Interviewer: The target is the response regulator MprA from Rosistilla: MFDDIDRDIDPKPNNVPTILIADDDRDLVAAMTRRITHLGFRVTIAHDALSALVLIKRDRPDMIVLDIHMPAGNGMCVLEMLRSEWAWSRIPVVVVSGAATAPMIQRVRDDNAHFVPKSTGMWPKLQHHITQTLAPPMPEPVTV

The starting binder is a nanobody: EVQLVESGGGLVQAGGSLRLSCVASGIIPVNTIRAWYRQPPGNERDWVATIHASVTFSADSVKGRFTVSRDNAKNTLYLQMNSLEPEDTATYYCWDDEKNIWGQGTLVTVSS

A model of the two together, with the target as the first chain:
Amino acid sequence: MFDDIDRDIDPKPNNVPTILIADDDRDLVAAMTRRITHLGFRVTIAHDALSALVLIKRDRPDMIVLDIHMPAGNGMCVLEMLRSEWAWSRIPVVVVSGAATAPMIQRVRDDNAHFVPKSTGMWPKLQHHITQTLAPPMPEPVTV
Amino acid sequence: EVQLVESGGGLVQAGGSLRLSCVASGIIPVNTIRAWYRQPPGNERDWVATIHASVTFSADSVKGRFTVSRDNAKNTLYLQMNSLEPEDTATYYCWDDEKNIWGQGTLVTVSS
Repeated sequence: MFDDIDRDIDPKPNNVPTILIADDDRDLVAAMTRRITHLGFRVTIAHDALSALVLIKRDRPDMIVLDIHMPAGNGMCVLEMLRSEWAWSRIPVVVVSGAATAPMIQRVRDDNAHFVPKSTGMWPKLQHHITQTLAPPMPEPVTV
Repeated sequence: EVQLVESGGGLVQAGGSLRLSCVASGIIPVNTIRAWYRQPPGNERDWVATIHASVTFSADSVKGRFTVSRDNAKNTLYLQMNSLEPEDTATYYCWDDEKNIWGQGTLVTVSS
């Protein structure tokens, strides 16, 4: 019933930024997860647009990597909903796509998100946006 | 305790219309995400449409034919289904994110 929505959520340490990957390409998601985890960030995963929204609401990520072409919705609709909701309107978003047109890329930018093509060299561009947006993970401070 | 109850299903000819209702029997937070799913006979459950706040989106297979809406005063989620096709035959379920609950389902049968 809700297995696909809930089973990929890991407990989040308080001081480690979390990146949500919303993409239906399971091999690409696995590769991105390994690379992002090696940078020291936590990853949550959604394979469709509705699952992505549920995860964002339940555990607000520090950044979202968002595919436009997903089942159970459209990534542009997800971005629109994020920007229309006060609590989510400032979450950094990188949109990834293999088939974006120039007008689509401009819409992504007009909605205050970055665009990265799904092509050779995707990872260095994605890594650049991650490291420019998020501070490296740090140990949780001891409170007195 | 909150329960969801779907209604409005039935037998309809291809090209016809139905409106499904999902009534909640308790308080559901206004910021919830609500959705319709369907399960065709012998198949897995498929997502149909989602609503959060005033923004909606739907599966490509129903886009332009199905409309999700809600009436917060009546605690009711709606699915207006137009231009029905035999492939729309399924048990339709409503779902609420905040309470993580499903309704019991309502059967829609579209005859050719």

How does it sit?

Designer: Numbering sequentially along each chain, its CDR2 residues H52, V55 and F57 gather around target M81. Binder Y37, T50 and W95 meet target L50, while CDR3's D97 and E98 form salt bridges with target K57. All structures and binding outcomes here are computed, not measured.

Interviewer: Binder T32, in CDR1, only grazes target K57. What is the expected effect of T32P?

Designer: It should greatly enhance binding, and it is carried forward. Proline also just grazes K57, but binder N31 gains a hydrogen bond to target E85, while contacts with target G73 and V54 thin out. Proline may restrain the loop in a useful shape.

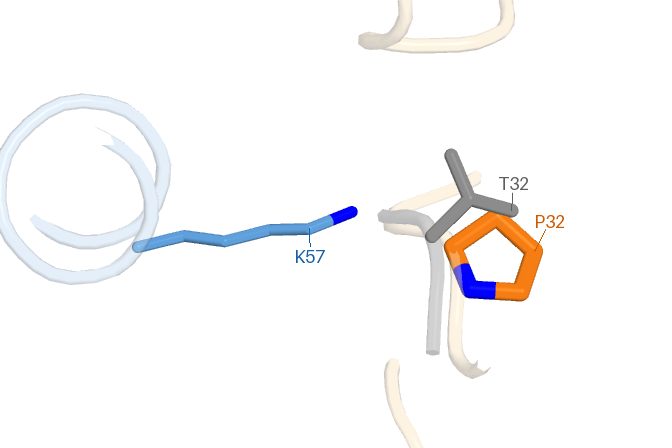
T32P beside target K57, with the old side chain gray, the new one orange and target residues blue. The close-ups each come from a single predicted structure, whose polar contacts are dashed; the text counts only contacts that most of the models share.

Interviewer: Binder F57 now rests on target A49, L50, N74, C77 and M81. Might F57L bind more poorly?

Designer: Yes, poorer binding is expected. Leucine keeps only C77 and M81, probably lacking the reach to span this largely nonpolar patch.

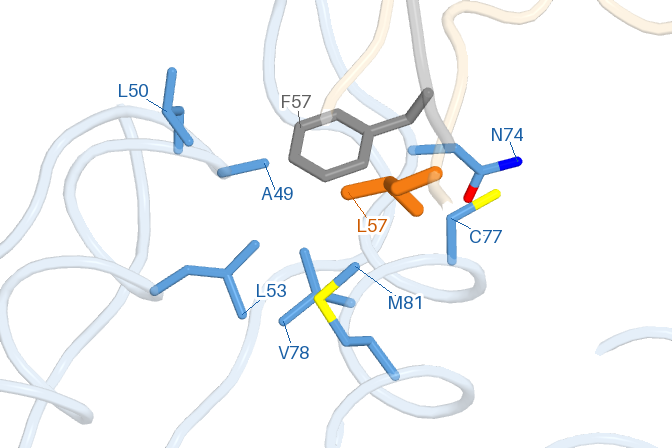
F57L with target A49, L50, N74, C77 and M81.

Interviewer: How would you categorise F57M, replacing that same ring?

Designer: As affinity-enhancing in the prediction, so it joins the best design so far. Methionine contacts target A49, G73, C77 and M81. Its flexible, unbranched chain may follow the surface better than phenylalanine or leucine.

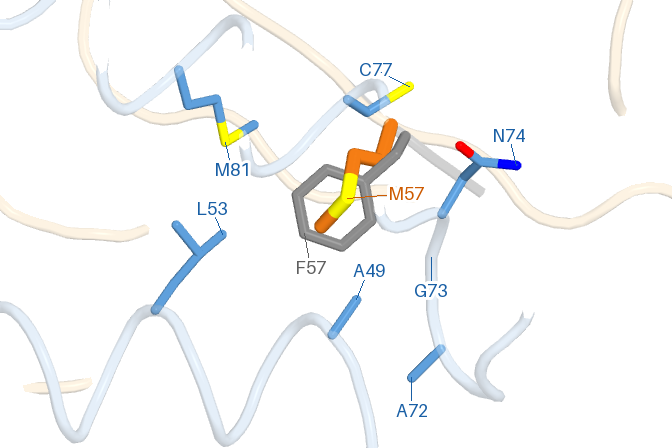
F57M with target A49, G73, C77 and M81.

Interviewer: Binder D97 lies against target K57 and pairs with its charge. True or false: D97V binds less tightly than the best design so far.

Designer: True, as modelled. Valine touches target L50, and binder V30 and E98 gain contacts with target K57, but these apparently cannot replace the salt bridge.

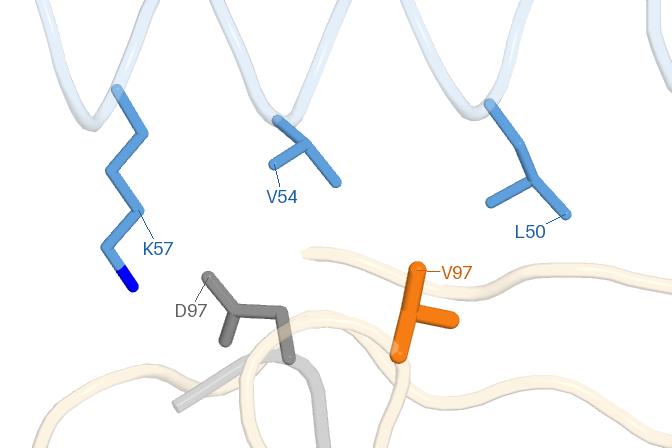
D97V with target L50, V54 and K57.

Interviewer: What should follow from replacing that charge-paired aspartate with leucine, D97L?

Designer: Binding is expected to diminish sharply. Leucine reaches target L50 and V54, which binder W95 and I33 respectively stop touching. It seems to displace its neighbours as well as forfeiting the salt bridge.

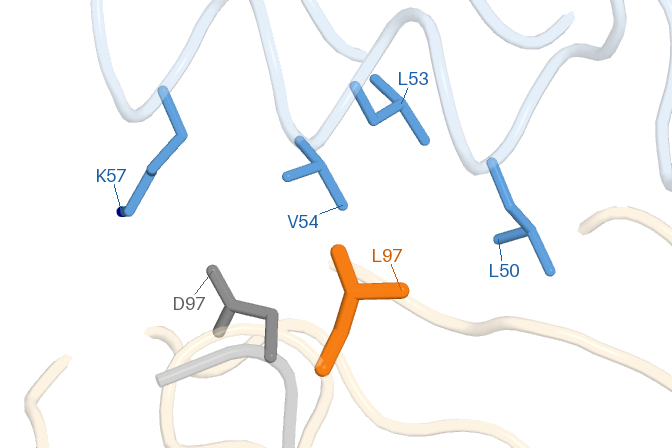
D97L with target L50, L53, V54 and K57.

Interviewer: Binder P32 has little contact with target K57. Might P32L bind more poorly?

Designer: Yes, that is the prediction. Leucine hardly reaches K57 either, so contacts don't explain it. Losing proline's backbone restraint might.

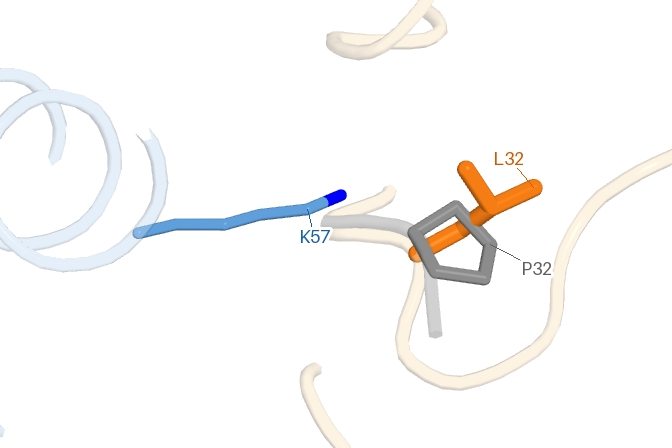
P32L beside target K57.

Interviewer: Categorise D97G, which removes the binder side chain paired with target K57.

Designer: It is predicted to be affinity-reducing. Glycine merely brushes target V54, and the missing charge pair is a likely cause.

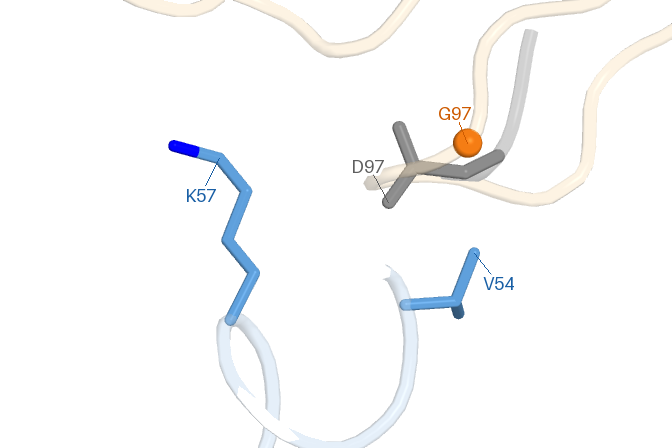
D97G with target V54 and K57.

Interviewer: Binder N31, in CDR1, has a backbone hydrogen bond with target K57 and another hydrogen bond to target E85. True or false: N31Y binds less tightly.

Designer: True, by the prediction. Tyrosine keeps the backbone bond but loses the one to E85, perhaps because its hydroxyl sits too far out.

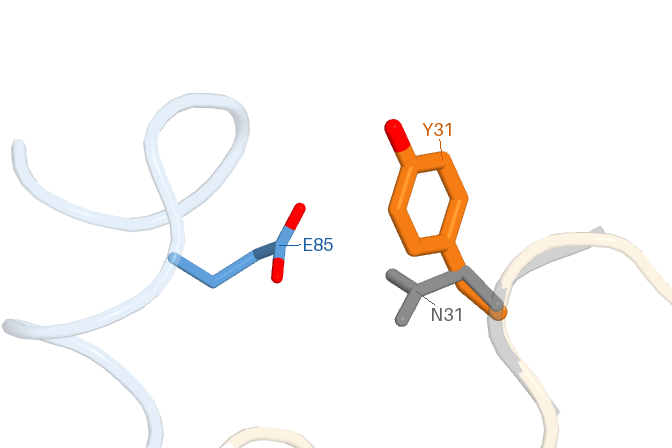
N31Y beside target E85.

Interviewer: Binder H52 currently leans only on target W88. What is the expected effect of H52F?

Designer: It should enhance binding, and it is kept. Phenylalanine contacts target L53, M81, E85 and W88, although binder T50 lets go of target L50. A nonpolar ring plausibly suits these mostly hydrophobic surroundings better than polar histidine.

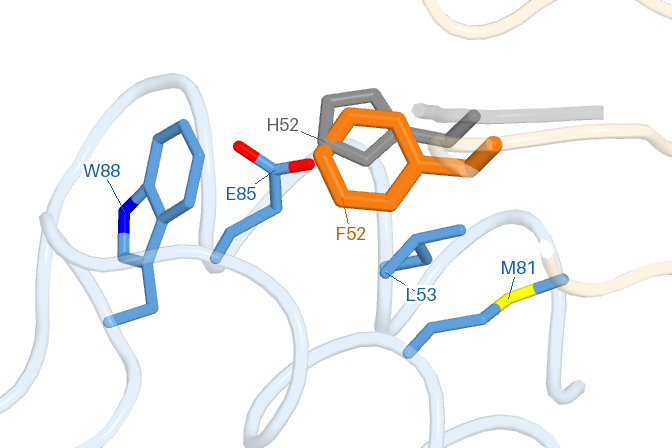
H52F with target L53, M81, E85 and W88.

Interviewer: Binder P32 skims target K57, and binder M57 covers target A49, G73, C77 and M81. Might P32S+M57L bind more poorly?

Designer: Yes, much poorer binding is expected. Serine still skims K57, and leucine trades target G73 for L53. Binder W47 and T50 gain target L50, but binder N31, W47 and F52 lose target E85, G73 and L53, respectively. A looser loop and a poorer fit could both contribute; this variant cannot separate them.

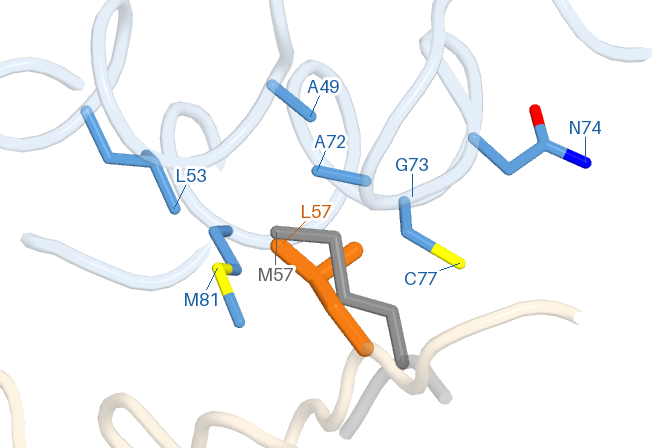
M57L with target A49, L53, G73, C77 and M81.

Interviewer: Categorise D97E, which lengthens the binder's acidic partner for target K57.

Designer: Strongly affinity-reducing, as computed. Glutamate forms salt bridges with target K57 and R58, makes a backbone hydrogen bond with R58 and touches target V54. Those contacts look favorable and don't explain the result. Keeping the charge is apparently not enough.

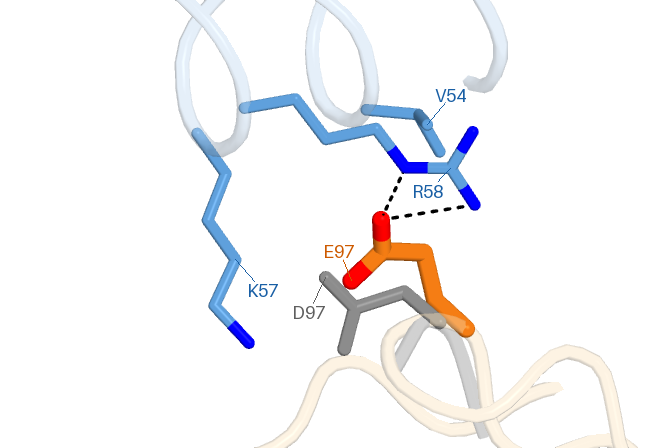
D97E with target V54, K57 and R58.

Interviewer: Binder F52 sits among target L53, M81, E85 and W88. True or false: F52M binds less tightly.

Designer: True, weaker binding is predicted. Methionine loses E85 while keeping the others. A broad, flat ring may fill this space better.

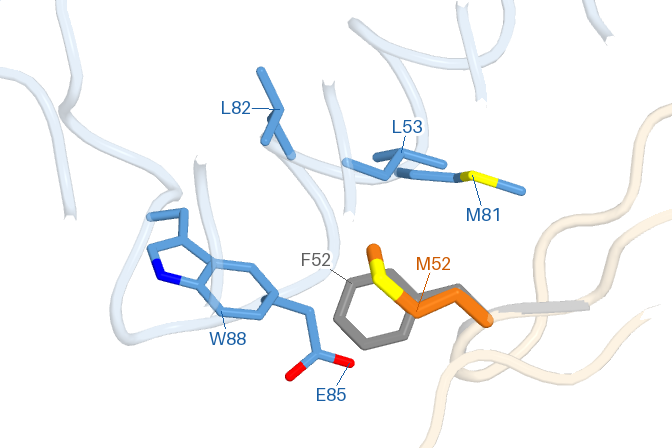
F52M with target L53, M81, E85 and W88.

Interviewer: With binder F52 in place, D97 still pairs with target K57. What is expected of D97G in this setting?

Designer: It should again diminish binding. Glycine scarcely meets target V54. Binder V30 and F52 gain contacts with target K57, and binder T50 with target L50, but these seem not to offset the lost salt bridge.

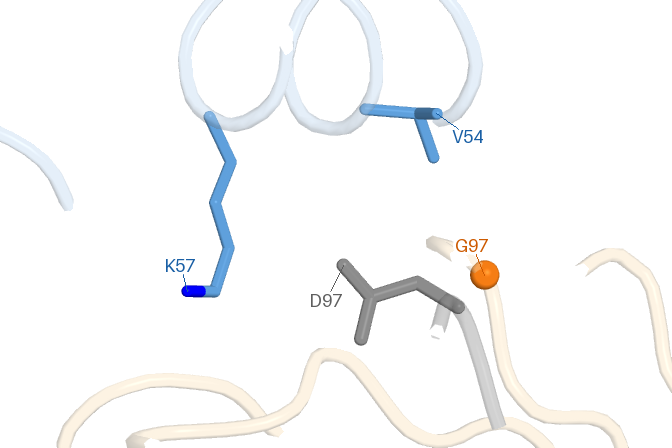
D97G with target V54 and K57.

Interviewer: Binder N31 hydrogen-bonds to target K57 and E85, while CDR2's T56 only brushes target C77 and M81. Might N31H+T56A bind more poorly?

Designer: No, it should bind better, and both edits are kept. Histidine preserves both bonds and adds contact with target W88, while alanine stays as peripheral as threonine. A compact polar ring may suit that spot, but neither edit can be credited alone.

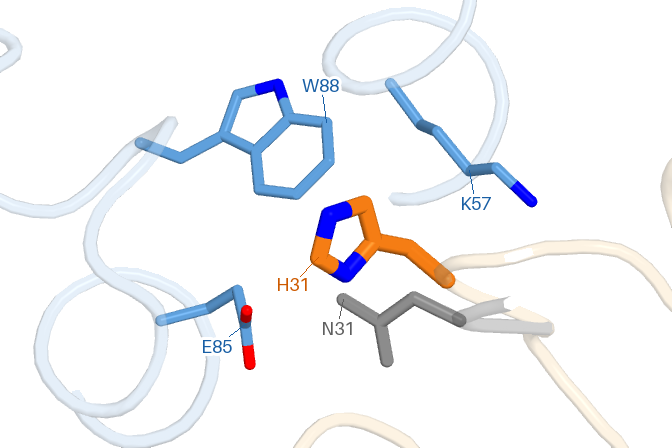
N31H with target K57, E85 and W88.

Interviewer: Binder M57 now lies across target A49, G73, C77, V78 and M81. Categorise M57Y.

Designer: It is predicted to be strongly affinity-reducing. Tyrosine loses A49 and V78. Its rigid ring and polar hydroxyl probably fit poorly where methionine can bend.

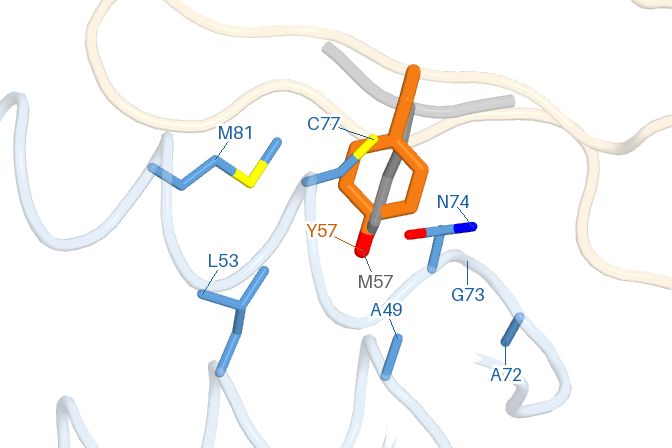
M57Y with target A49, G73, C77 and M81.

Interviewer: Which design comes out best overall?

Designer: The one carrying N31H+T32P+H52F+T56A+F57M. Its interface is confidently modelled, and it is predicted to bind far better than the start: EVQLVESGGGLVQAGGSLRLSCVASGIIPVHPIRAWYRQPPGNERDWVATIFASVAMSADSVKGRFTVSRDNAKNTLYLQMNSLEPEDTATYYCWDDEKNIWGQGTLVTVSS

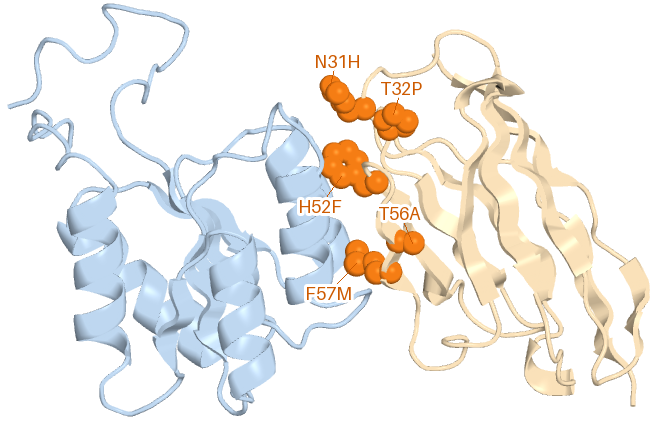
The whole final complex, with the target pale blue, the binder pale orange and side chains that differ from the start as orange spheres.

Interviewer: What does this target want from a binder?

Designer: The predictions favor nonpolar packing around target M81, with flexible methionine at binder position 57 and phenylalanine at 52. Binder I33, Y37, W47, A53, V55 and W95 also pack at the interface, though no variant changes them. In CDR1, the predictions favor proline at 32 and a residue at 31 that hydrogen-bonds to target E85, with histidine doing best when accompanied by alanine at 56. At binder position 97, they favor aspartate paired with target K57.

They argue against leucine or tyrosine at 57, methionine at 52, leucine at 32, tyrosine at 31 and every replacement tried at 97, even glutamate.